Side-chain recognition between a minibinder and a DinB-like protein

The target is a DinB-like domain-containing protein from unclassified Armatimonadota, or possibly one domain of it: MTDLEFVFDGWQGYHSSIVSALAPLTVEQFGFRLHPEMMSAGELAWHIADGRVIWFERIQAPGIEPLARELRDRHQRAPRVFNAAELCNWLERTWQMVKATLSQWTVEDLRVTYTHNYQGANLAVSRQWTIWRIMAHDIHHGGQLSELLAAQDIFPHGLTWLGGHLTEPKKIP

The starting binder is a helical protein of 76 residues: MSPKDYLIEYLERVVEGDEDVVDALRDAVINFYFEYNDSGKPSGLADDVMGKMYAAEDFEDLREKSREILELLRSR

Here is the predicted structure of the unmutated complex.
Amino acid sequence: MTDLEFVFDGWQGYHSSIVSALAPLTVEQFGFRLHPEMMSAGELAWHIADGRVIWFERIQAPGIEPLARELRDRHQRAPRVFNAAELCNWLERTWQMVKATLSQWTVEDLRVTYTHNYQGANLAVSRQWTIWRIMAHDIHHGGQLSELLAAQDIFPHGLTWLGGHLTEPKKIP
Amino acid sequence: MSPKDYLIEYLERVVEGDEDVVDALRDAVINFYFEYNDSGKPSGLADDVMGKMYAAEDFEDLREKSREILELLRSR
């Protein structure tokens, strides 16, 4: 286990909770919205995975190039109709890129910065900040996804318990 | 200024032929995209903006896409 795999160890579990929540859903359940002006469950899930690609391209993550090309080839467009197999496949493939990054990079790699313009200012943004933001992004939208499912009386264990599988922390007497 | 305001500024400069702000425009598109989508709103606008930006093959195509994006932003 690398230092980065240790520091981010809960993220795999949360990713798996998202995938598990989506796997049994129907096309109709993916299309559900709380409001016409809000994302559907399918759109939120797809956006989680797309967010991983967009930002991991900025940090030049290992294995990013085929995923970034795929995103550009479809001109950023998400599917109009979602099915579980396609959504879960995209989430798993983008997760494998994240996992590869955490297994190959060191803390020193995370100190590398790139320039990002924000509100007219050039900022030096670290790979560390970017990776943390994308983990936070998964959790942010996972919370929104949990609420959309709850409105349909669907309560996936992993999502409602913020990663609700028990790989870590461990039970003690 | 909002992420939308900075996006408009950089789009206008690219339309006028300023190649030096292309990286800033790309960043402004990313900022706009995430500000919209992270709020949880269904944003065909933000997806369309990002998609047009990344479809550009060279600078002249980027100028054309930038004009299209400006029209989208004005209509919304």

The binder's second helix crosses a varied site, comprising target Arg58, the nonpolar Ile54 and Trp55, and a cluster of His47, His137, His140 and His141. Its first helix meets the target segment from Asn117 to Gly120, and its third lies near target Arg72 and His75.

All structures and binding effects described here are computed predictions rather than measurements. Each variant is made from, and compared with, the best design so far, called the reference. Mutations always refer to the binder.

The N31Q/S39E variant is predicted to impair binding. Binder Asn31 hydrogen-bonds to target His116 and the backbone of Asn117; the longer glutamine keeps only the bond to His116. Binder position 39 makes no steady contact in either form. The lost backbone bond is a plausible cause, although the mutations are not tested separately.

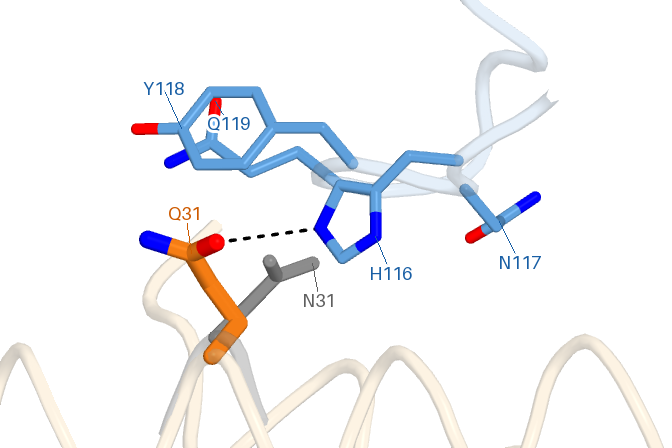
N31Q beside target His116, Asn117 and Tyr118, with the old side chain in gray, the new one in orange and target residues in blue. Dashes in these pictures mark polar contacts in a single prediction; only those that persist from model to model count as bonds in the text.

D38N/K41R is predicted to be harmless but brings no gain, so the reference stays. Like the aspartate, binder Asn38 hydrogen-bonds to target His47, His137 and His141, suggesting that polar geometry matters more here than negative charge. Binder residue 41 only grazes the target loop, whether lysine or arginine.

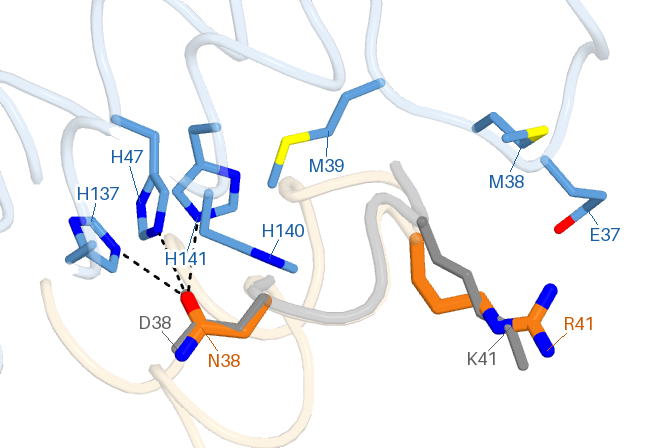
D38N/K41R with target Glu37 to Met39, His47, His137, His140 and His141.

With F34L/G51L, predicted affinity falls. Binder Phe34 lies against target His47, Gly51, Ile54, Trp55 and His137, whereas leucine reaches only Trp55. The new binder Leu51 meets target Leu71, and the binder shifts its seating. Either an underfilled site at 34 or added bulk at 51 could be responsible.

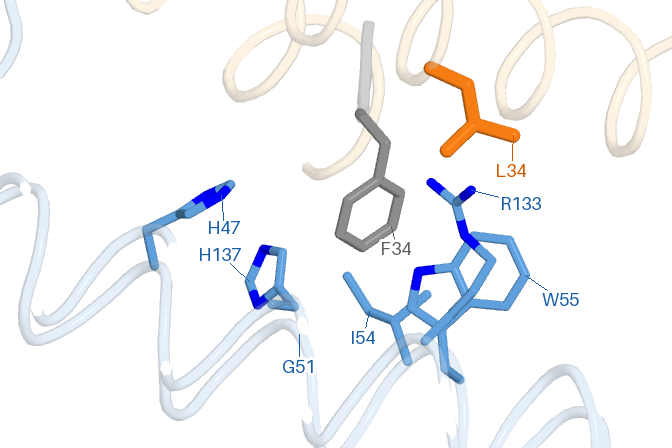
F34L among target His47, Gly51, Ile54, Trp55 and His137.

G51K alone is predicted to be harmful. The lysine rests against target His75 and Gln76, which glycine hardly reaches, but binder Met1 loses its backbone bond to target Gln119, and binder Asp38 its packing against target His141. A larger residue here may disturb the fit elsewhere.

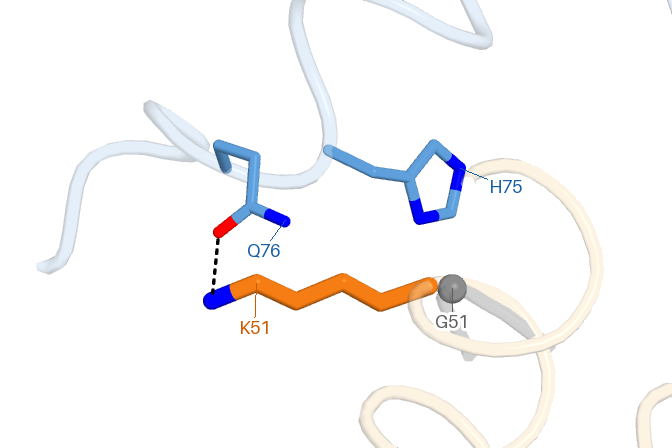
G51K next to target His75 and Gln76.

P3N is predicted to improve binding and becomes the reference. Proline only brushes target Gln119, while binder Asn3 hydrogen-bonds to it and lies against both it and Tyr118. The amide offers polar groups that proline lacks, apparently outweighing the loss of the backbone bond from binder Met1.

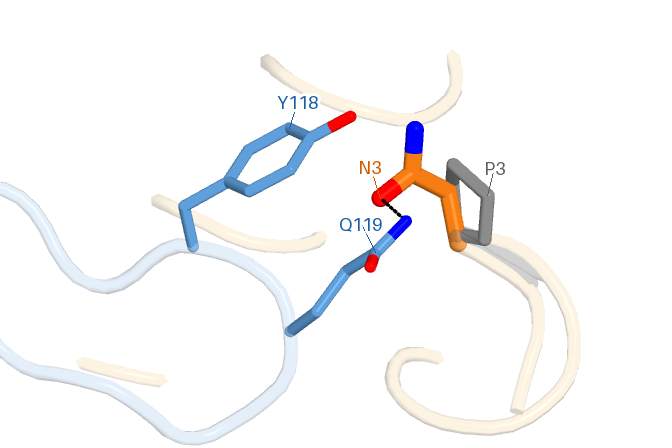
P3N with target Tyr118 and Gln119.

D27L lowers predicted affinity sharply. Binder Asp27 forms a salt bridge with target Arg58 and a hydrogen bond to the backbone of Asn117. Leucine still touches target His116 and Asn117 but can make neither polar interaction, so the carboxylate seems to be what this position contributes.

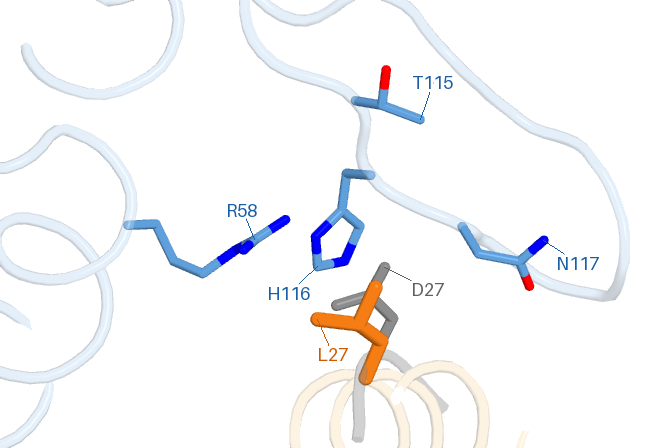
D27L beside target Arg58, His116 and Asn117.

The pair D38P/D47E is predicted to be very harmful. Proline gives up the hydrogen bonds from binder Asp38 to target His137, His140 and His141, and may also distort the end of the second helix. Binder residue 47 remains at the fringe of target His75, making position 38 the likelier cause.

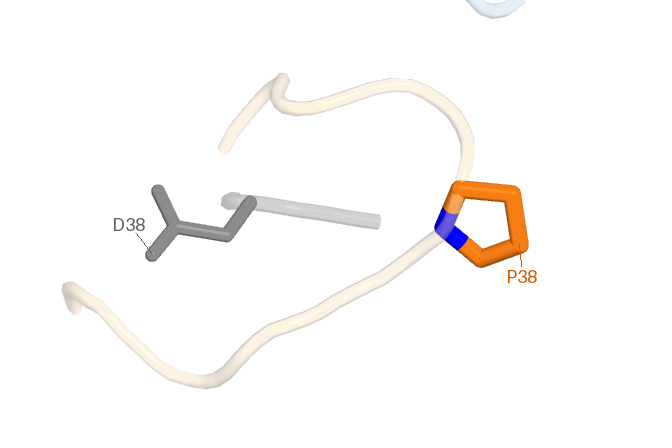
D38P, with the old binder laid onto the new pose and no target residue near enough to draw.

With N37L/D47N, predicted affinity rises greatly, and both mutations enter the reference. Binder Leu37 touches target Met39 and His47 as asparagine did, but its nonpolar surface probably suits the methionine and the ring better. Binder Asn47 hydrogen-bonds to target His75, which aspartate scarcely reached. Bonds also appear from binder Tyr33 to target His75 and from the backbone of binder Ser43 to target Glu43. Neither mutation can be credited alone.

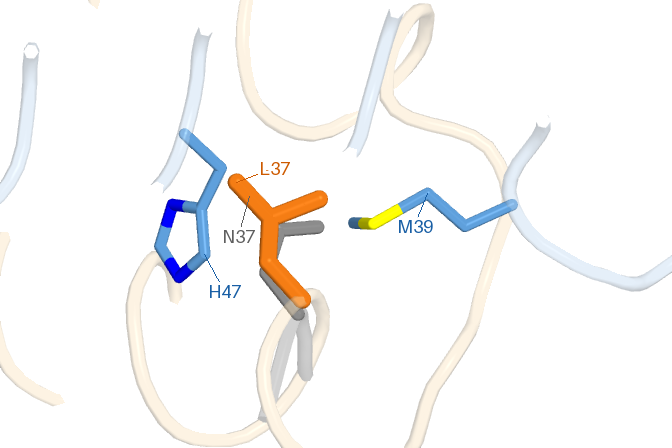
N37L against target Met39 and His47.

Y6L is predicted to impair binding severely. Binder Tyr6 both lies against target Gln119 and hydrogen-bonds to its backbone; leucine preserves only the packing. Binder Asn3 also loses contact with target Tyr118. The reach and hydroxyl of tyrosine appear to help secure the first helix.

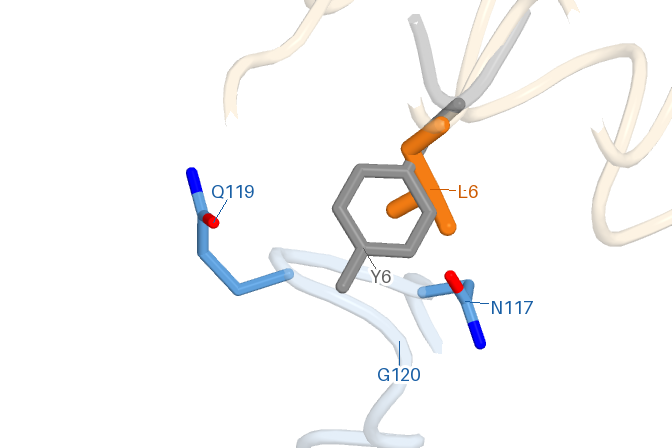
Y6L near target Asn117, Gln119 and Gly120.

For Y33H/L37Y, predicted affinity falls steeply. Binder Tyr33 spans target Ile54 and His75, but the shorter histidine loses both and merely skims target His47. Binder Tyr37 keeps the leucine's partners, while binder Ser43 parts from target Glu43. Lost reach at 33, excess bulk at 37, or both may explain the result.

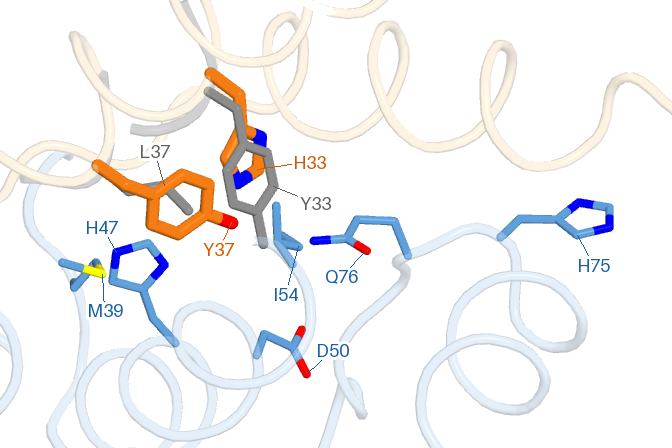
Y33H/L37Y with target Met39, His47, Ile54 and His75.

L37I/G51P is predicted to be strongly harmful. Binder Ile37 still meets target Met39 and His47, and binder Pro51 touches target His75. However, binder Tyr33 trades target Ile54 and His75 for His47, and the backbone bond between binder Gly40 and target Met39 disappears. Proline within a helix and a β-branched residue near a helix end could each strain the backbone.

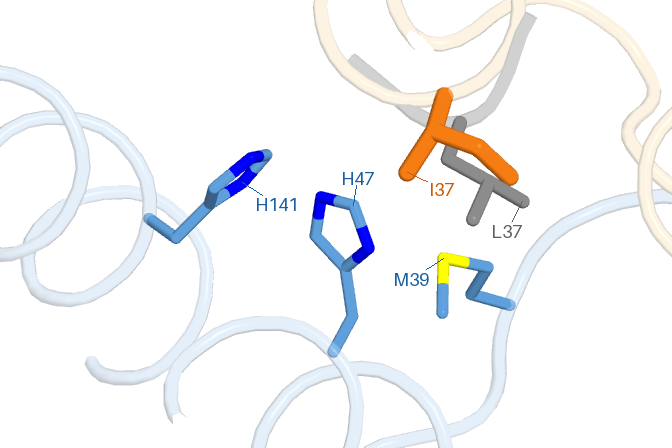
L37I beside target Met39, His47 and His141.

Y6T/D27L brings a large fall in predicted affinity. The binder cannot be placed reliably, so its new contacts are unknown. The mutations remove the groups that bond to target Arg58 and the backbones of Asn117 and Gln119, and the outcome agrees with the earlier single mutations at these positions.

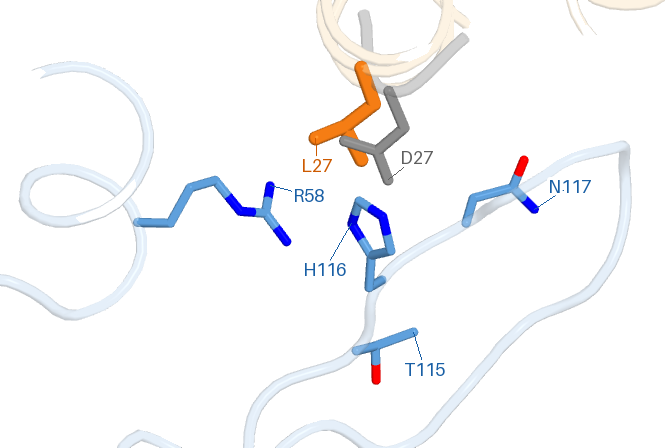
D27L with target Arg58 and Thr115 to Asn117.

A28G leaves predicted affinity essentially unchanged and is not carried forward. Neither residue steadily contacts the target, which probably explains the tolerance. A hydrogen bond appears between binder Tyr10 and target Asn117 without evident benefit.

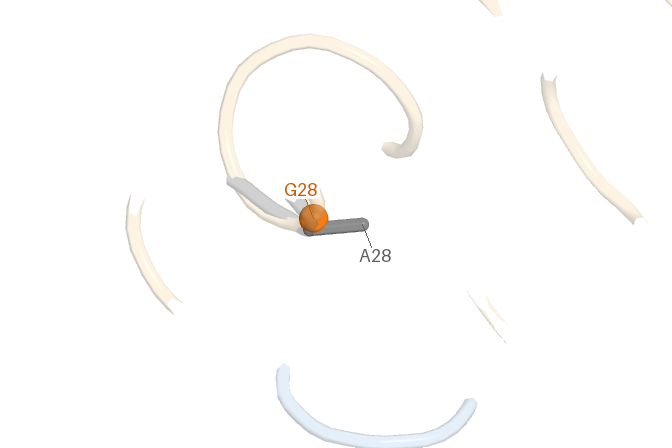
A28G, with no target residue close enough to be shown.

V29A/F34M is predicted to be helpful and becomes the reference. Binder Met34 keeps contact with target His47 and Trp55, gives up target Gly51 and Ile54, and reaches His137, which phenylalanine no longer touches in the preceding reference. A long, flexible chain may fit among these rings better than the branched leucine tried earlier. Binder position 29 has no steady target contact, but an indirect contribution cannot be excluded.

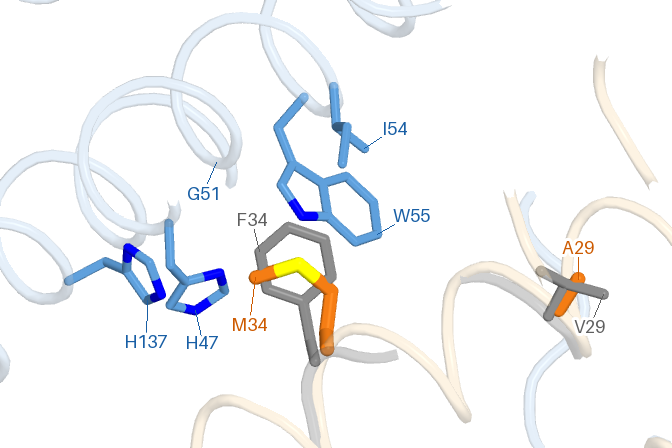
V29A/F34M with target His47, Gly51, Ile54, Trp55 and His137.

N47T/G51L is predicted to impair binding greatly. Binder Thr47 loses the asparagine's hydrogen bond to target His75, against which binder Leu51 now rests. Binder Tyr33 also loses its bond to that histidine, and binder Met34 leaves target His47 and His137. Threonine may be too short, or leucine may crowd the polar contacts.

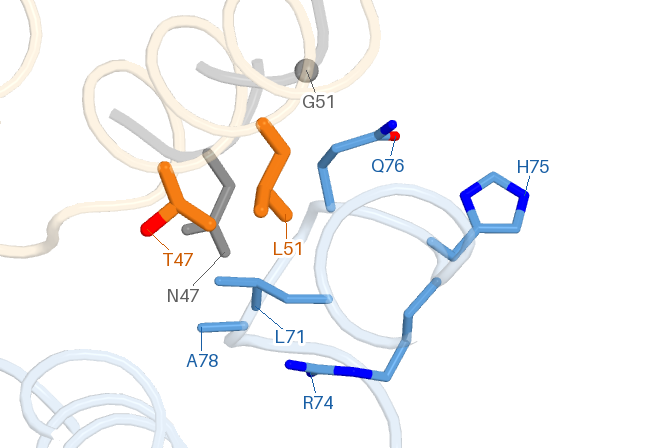
N47T/G51L near target Leu71, His75 and Gln76.

With D27Y/K41E, predicted affinity drops far below that of the reference. No dependable arrangement of the complex emerges. Tyrosine cannot replace the salt bridge from binder Asp27 to target Arg58, the likelier explanation, though a glutamate at binder position 41 might also repel target Glu37, which the lysine lightly touched.

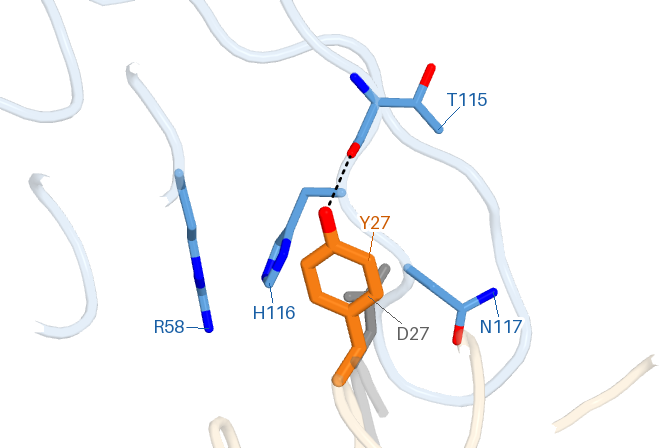
D27Y beside target Arg58, His116 and Asn117.

The best design overall carries P3N/V29A/F34M/N37L/D47N, has a confidently modelled interface, and is predicted to bind far better than the start: MSNKDYLIEYLERVVEGDEDVVDALRDAAINFYMEYLDSGKPSGLANDVMGKMYAAEDFEDLREKSREILELLRSR

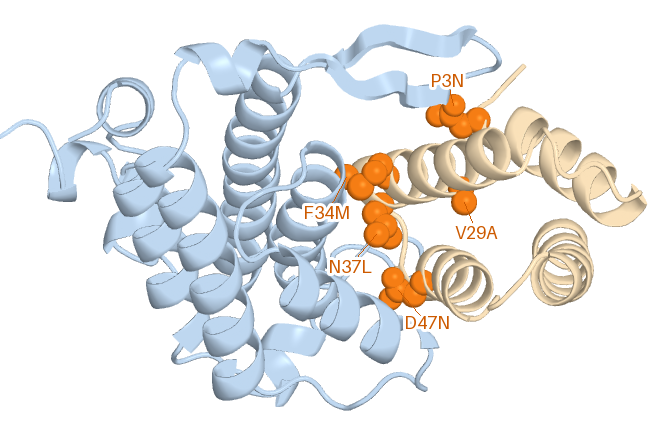
The final complex, with the target in pale blue, the binder in pale orange and side chains that differ from the start as orange spheres.

The predictions favor a second helix with polar anchors around a largely nonpolar middle. At one end, binder Asp27 supplies a carboxylate for target Arg58, and binder Asn31 a short amide for target His116 and Asn117. At the other, binder position 38 suits aspartate or asparagine facing the histidine cluster. Between them, the favored binder has Tyr33 reaching target Ile54 and His75, flexible Met34 against target Trp55, and nonpolar Leu37 against target Met39, although these preferences come from paired mutations.

On the flanks, the predictions favor hydrogen-bonding side chains: binder Asn3 and Tyr6 for target Gln119, and binder Asn47 for target His75. Binder position 51 is best left as glycine, since every variant that enlarges it has lower predicted affinity. The changes to avoid are added bulk there, prolines introduced into the interface helices, and nonpolar replacements that keep a contact while giving up its salt bridge or its bond to the target backbone.